# Design review: a nanobody against a YlmC/YmxH family sporulation protein

The target was a YlmC/YmxH family sporulation protein from an Oscillospiraceae bacterium.

Target sequence: MDTFLKMQKKEVINADDGTRLGYVSDIEIDTQSGSIKAIRIPSSTRAFNLFGKNEDHIIAWERIKKIGDDIILIN

Starting nanobody, numbered sequentially along the chain: QVQLQESGGGLVQAGGSLRLSCAASGSISNIKSEGWYRQAPGKQRELLASILRSGKPEYADSVKDRFTISRDNAKNTVYLQINSLKPEDTAVYYCNSFRVDENLDADNYWGQGTQVTVSS

This is the structural model for those sequences.
């Protein structure tokens, strides 16, 4: 079982090319269903400027392939 | 298993340069990217640069005008050229190798680190 605090310590990495996307800071929840719809990676946790400098990168929950102890694999 | 060994750290005056090396040995299949991180005492580890198997480099904004990552595939070695060093660059520098296999089992392999100390 993971907690949100534990997820925040995991590095988000693209499984296909190894791009290192940063760390989770927030999640988007559909309050009608209680489902998590996305994770958010803010500019402050990103090492690389892969998106707009002042924009969170939003990753749909369905793009998560595996959640390990130290790595969240997407795509 | 992949084994990583960093070298090239040391004591240098501000404004100076070092070339860090990360030699990889063992089973290097499934490696997708290599990276350089650093950690100063009492601070969180930070990602500085990475290089994809394609050779595409990426840099943190804080270092992109001073640091250059490169790879020599014949030697299985990744380099970090660190220029215009400042006292705030003082840290242990770690190389890292990210791999993922066909079962989506993913690992980061870490070297033991090399100390970089920048005096004013």
């Amino acid at each position: 079982m993971d907690t949100f605090l534990k997820m925040q310590k995991k590095e988000v990495i693209n499984a296909d090319d190894g791009t290192r996307l940063g760390y989770v800071s927030d999640i988007e929840i559909d309050t009608q269903s209680g489902s998590i719809k996305a994770i958010r990676i803010p500019s402050s946790t990103r090492a690389f400027n892969l998106f707009g400098k002042n924009e969170d990168h939003i990753i749909a929950w369905e793009r998560i392939k595996k959640i390990g102890d130290d790595i969240i694999l997407i795509n | 298993q992949v084994q990583l060994q960093e070298s090239g750290g040391g004591l240098v005056q501000a404004g100076g340069s070092l070339r860090l090396s990360c030699a990889a040995s063992g089973s290097i299949s499934n490696i997708k990217s290599e990276g350089w991180y650093r950690q100063a005492p009492g601070k969180q580890r930070e990602l500085l640069a990475s290089i994809l198997r394609s050779g595409k480099p990426e840099y943190a904004d804080s270092v992109k005008d001073r640091f250059t990552i490169s790879r020599d595939n014949a030697k299985n070695t990744v380099y970090l050229q660190i220029n215009s060093l400042k006292p705030e660059d003082t840290a242990v520098y770690y190389c890292n190798s990210f791999r993922v296999d066909e079962n989506l089992d993913a690992d980061n392999y870490w070297g033991q680190g090399t100390q970089v100390t920048v005096s004013s």

All structures and binding outcomes here were predicted computationally rather than measured.

## CDR1 and the flanking loops

With G35R installed in CDR1, the first candidate was predicted to be a far inferior binder to the starting design. The binder's Gly35 had grazed target Arg20, and with arginine there, no reliable binding pose emerged. A long cation beside another arginine probably brought both crowding and repulsion.

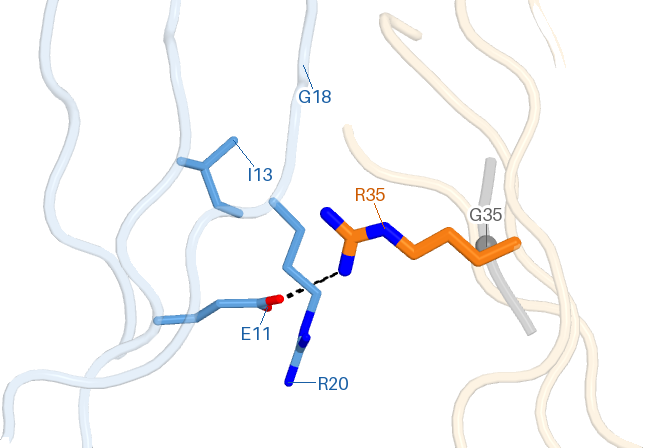
G35R near target Glu11, Ile13, Gly18 and Arg20, with the old side chain in gray, the new one in orange and target residues in blue. In every panel, a dashed line is a polar contact in that particular model; only those that persist from model to model count as bonds in the text.

In predicted binding, D105N in CDR3 was neither a gain nor a loss. The salt bridge to target Lys66 became a hydrogen bond, and the backbone of binder Leu104 also bonded to that lysine. The charge appeared dispensable when neutral partners took over.

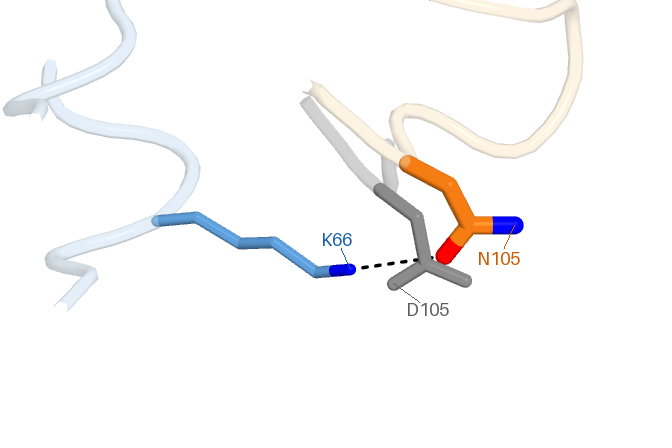
D105N beside target Lys66.

E58Q, N103Y and L104G, compared with the running best, were predicted to preserve affinity. Binder Gln58 lay against target Phe48 as the glutamate had. In CDR3, Tyr103 made no lasting contact and Gly104 only brushed target Leu73, but the residues they replaced had also touched the target only lightly.

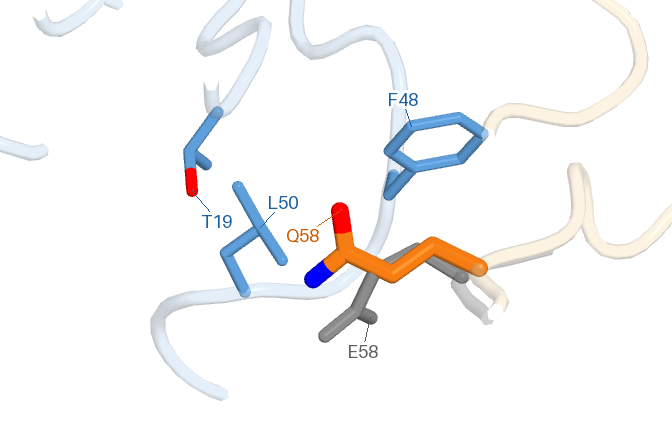
E58Q with target Thr19, Phe48 and Leu50.

After E34L in CDR1, modelled affinity held. Glutamate and leucine both merely skimmed target Arg20, suggesting that the acid had contributed little.

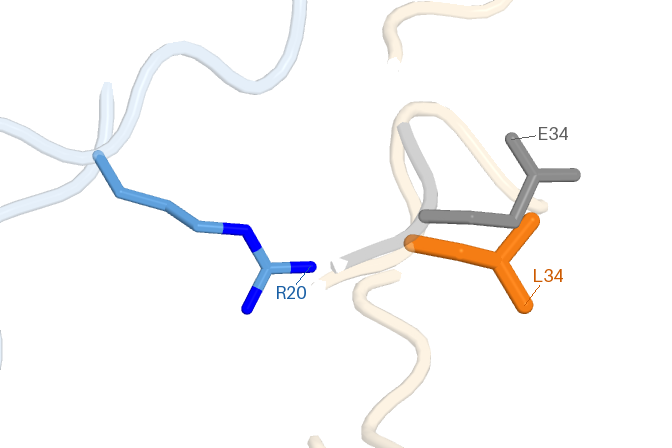
E34L near target Arg20.

## Around target Arg20, Phe48 and the lysine pair

With G35D, S50Q and D107M installed, the candidate was predicted to be an inferior binder. Its Asp35 formed salt bridges with target Arg20 and Arg46, Gln50 kept the serine's contact with target Phe48, and Met107 lost a faint touch on target Ile71. However, the pose shifted, and binder Ser33 lost its backbone-mediated hydrogen bonds to target Gly18 and Arg20. The new charge pairs may not have made up for that displacement.

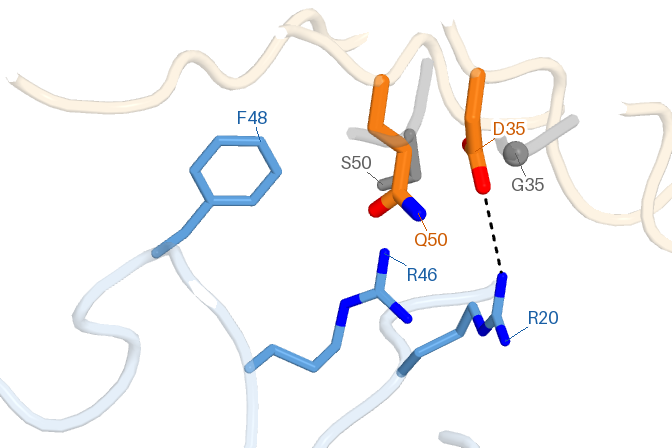
S50Q and G35D with target Arg20, Arg46 and Phe48.

L104R left predicted binding level with the running best. The leucine had brushed target Lys65, Lys66 and Leu73, and the arginine still brushed Lys65 and Leu73. Such a peripheral position could apparently carry a positive charge even near lysines.

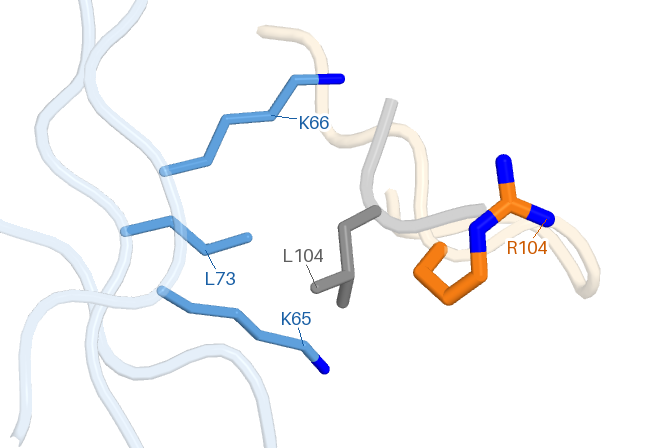
L104R near target Lys65, Lys66 and Leu73.

G35L and S50K together were predicted to reduce affinity sharply. No dependable pose remained to show what became of binder Ser50's contact with target Phe48. Bulk replacing Gly35 was a plausible cause, though the lysine could also have contributed.

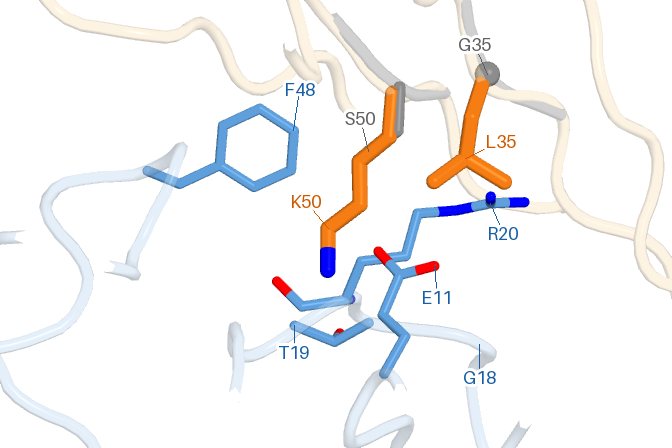
S50K and G35L laid onto the earlier design's pose, with target Glu11, Gly18, Thr19, Arg20 and Phe48.

As a result of G35T and D105P, computed affinity decreased. Binder Thr35 only grazed target Arg20, while Pro105 gave up the salt bridge to target Lys66. Binder Asn108 gained a hydrogen bond to Arg20, but Ser33 lost its bonds there, and Val100 left target Ala15. Even a modest side chain at 35 may have disturbed the site, although proline could also have reshaped CDR3.

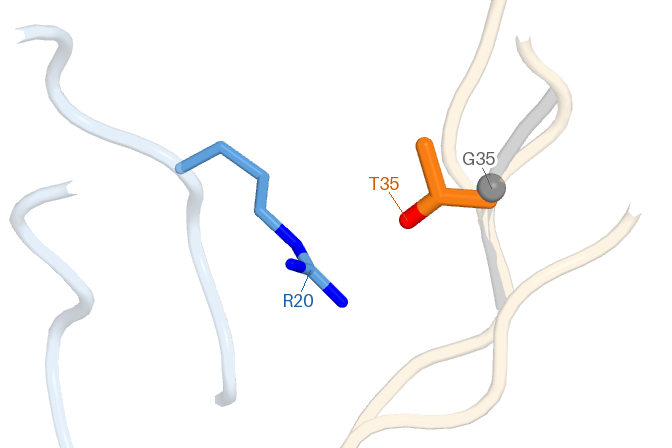
G35T near target Arg20.

## The hydrophobic strands and the Asp17 loop

With P57T and F98V installed, the candidate was predicted to be a superior binder, and it became the running best. Position 57 in CDR2 stayed clear of the target. Binder Phe98 had rested against target Ile13, Gly18, Ile71 and Leu73, whereas Val98 kept only Ile13. Binder Val100 moved from target Ala15 to Leu73, Glu58 reached target Leu50, and Asn96 added a backbone hydrogen bond to target Arg20. The smaller side chain may have let the binder settle more closely, but neither swap was tested alone.

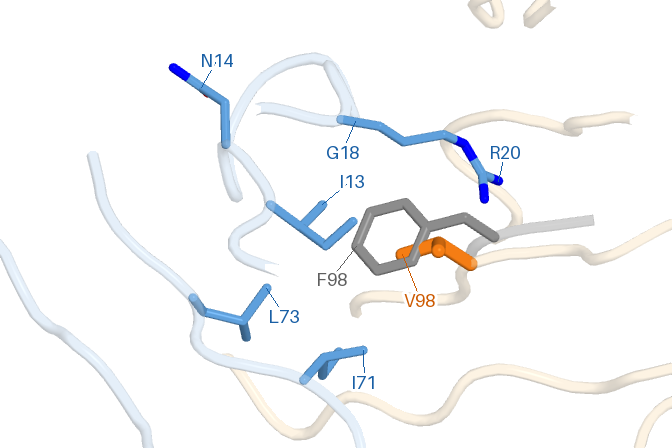
F98V with target Ile13, Asn14, Gly18, Arg20, Ile71 and Leu73.

In terms of predicted binding, E34T was no different from the new running best, and it was not kept. Threonine barely reached target Arg20, like glutamate and leucine before it.

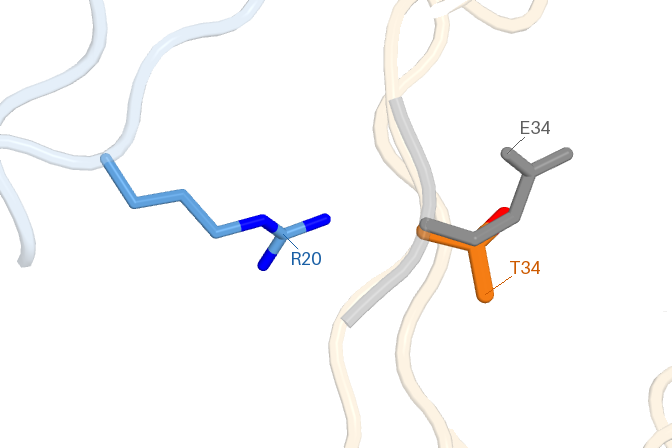
E34T near target Arg20.

E34T, L52I and N108L, compared with the running best, were predicted to reduce affinity. Binder Thr34 stayed marginal, and Ile52 kept the leucine's contact with target Asp17 but not Gly18. Leu108 touched target Asp70 as well as Ile71, the asparagine's partner. Meanwhile, binder Leu47 and Ser50 came away from target Phe48, and Leu47 from target Ala47. Since E34T alone was neutral, the other swaps were likelier causes.

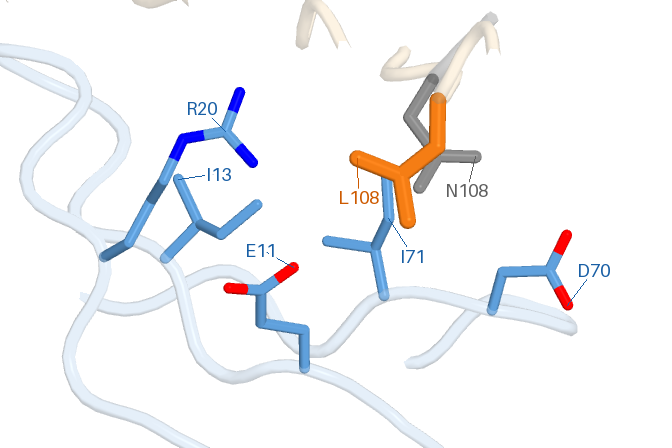
N108L with target Glu11, Ile13, Arg20, Asp70 and Ile71.

As a result of E34T, L52H and L104G, modelled affinity increased, and all three were carried forward. Where leucine had simply leaned on target Asp17 and Gly18, binder His52 hydrogen-bonded to the Asp17 backbone and lay against target Thr19. Binder Arg45, in the framework, gained a backbone hydrogen bond to target Tyr23 and a salt bridge with target Asp70. Binder Gly104 lost the leucine's contact with target Lys65, and Asp105 lost its salt bridge. Thr34 still contributed little. A polar ring suits exposed loop backbone, making His52 a plausible source of the gain, though it was never isolated.

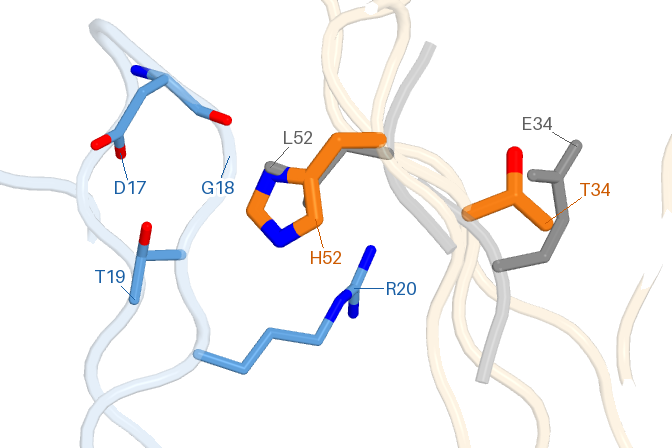
L52H and E34T with target Asp17, Gly18, Thr19 and Arg20.

With H52A, G104L and N108M installed, the candidate was expected to bind less well. Its Ala52 could not make the histidine's hydrogen bond and scarcely reached target Asp17, while Met108 touched target Ile71 as asparagine had. Binder Leu104 regained target Lys65, and the Asp105 salt bridge returned, but binder Arg45 lost its bonds. This largely reversed the preceding contact changes, suggesting that the CDR2 and framework bonds mattered more than those restored.

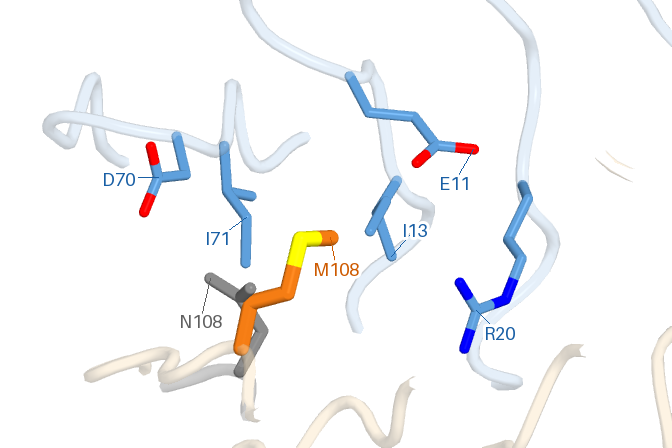
N108M, with the old binder laid onto the new pose, near target Glu11, Ile13, Arg20, Asp70 and Ile71.

## CDR3 and the neighbouring CDR1 and CDR2 positions

In predicted binding, N96M was a large step backward. Binder Asn96 had held target Arg20 through side-chain and backbone hydrogen bonds, while methionine only brushed target Ile13 and Ile71. The pose shifted, and binder Ser33 lost its bonds to target Gly18 and Arg20. This lone swap suggested that the compact amide anchored the surrounding polar network.

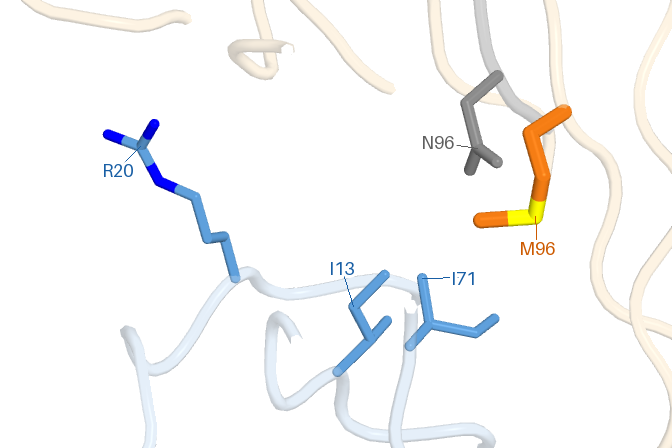
N96M with target Ile13, Arg20 and Ile71.

V100Q, compared with the running best, was predicted to enhance affinity, and it was kept. The glutamine retained the valine's contact with target Ala15 and added hydrogen bonds to target Asp16 and Asn75. Binder Ala106 also gained a backbone hydrogen bond to target Lys66. The longer side chain apparently supplied both a nonpolar stem for packing and an amide within reach of polar partners.

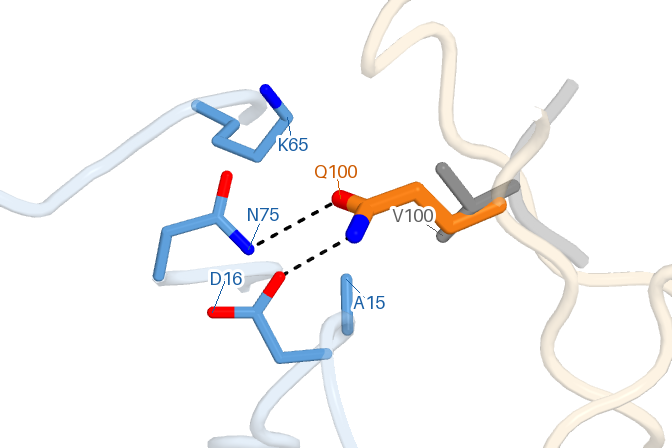
V100Q with target Ala15, Asp16, Lys65 and Asn75.

Following T34A, Y59F and N108L, computed affinity fell. Binder Ala34 still skimmed target Arg20, and Phe59 lost the tyrosine's faint contact with target Ala47 and Phe48. Leu108 added target Leu73 to its contact with Ile71. However, binder Ser33 lost its backbone bond to Arg20, Leu47 left that arginine, and Arg45 lost its bond to target Tyr23. Every candidate with a hydrophobic residue at 108 fared worse, though always alongside other swaps.

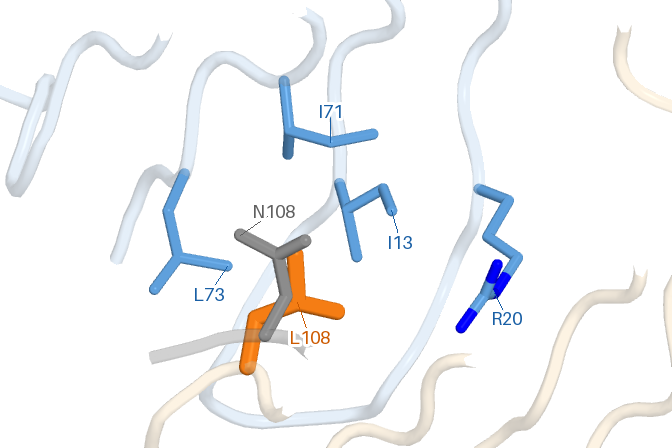
N108L with target Ile13, Arg20, Ile71 and Leu73.

With G35L and Y59Q installed, the candidate was predicted to be a far inferior binder. No trustworthy pose was found, so contacts could not explain the result. The loss of binder Gly35 again looked the likelier cause, since Tyr59 had hardly touched the target.

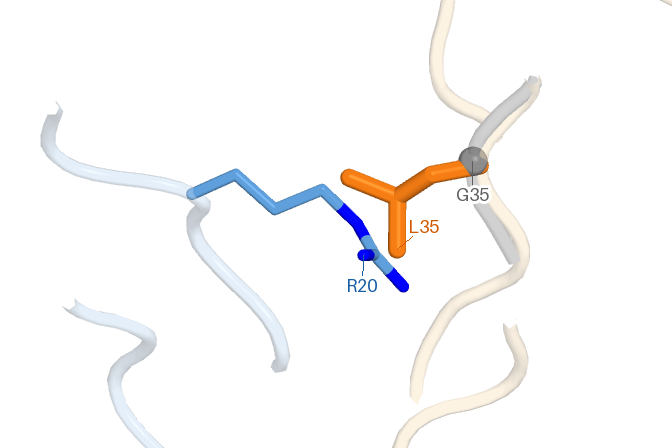
G35L laid onto the earlier design's pose, near target Arg20.

## The whole interface

The best design overall was the V100Q candidate, which also carried E34T, L52H, P57T, F98V and L104G. It was predicted to bind far better than the start, with a confidently modelled interface.

Final sequence: QVQLQESGGGLVQAGGSLRLSCAASGSISNIKSTGWYRQAPGKQRELLASIHRSGKTEYADSVKDRFTISRDNAKNTVYLQINSLKPEDTAVYYCNSVRQDENGDADNYWGQGTQVTVSS

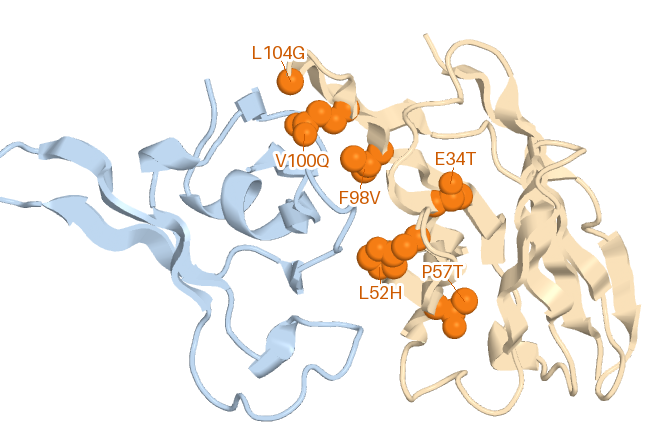
The final complex, with the target in pale blue, the binder in pale orange and side chains that differ from the start as orange spheres.

The predictions favored an interface built around target Arg20, hydrogen-bonded by binder Ser33, Tyr37 and Asn96, with glycine at 35 apparently leaving room. Along target Ala15 to Thr19, they favored side chains that both pack and hydrogen-bond, namely Gln100 and probably His52. A compact Val98 sufficed against target Ile13 and Leu73. Binder Leu47, Ser50 and Glu58 covered target Phe48, while Asn108 and Trp110 covered target Ile71. Target Lys65 and Lys66 were met by CDR3 backbone bonds and, for Lys66, a salt bridge from binder Asp107. Binder positions 34 and 104 appeared tolerant.

The predictions argued against any side chain tried at binder position 35, against methionine at 96 and, less firmly, against hydrophobic residues at 108. New contacts did not compensate in any candidate that weakened binder Ser33's hydrogen bonding to target Arg20.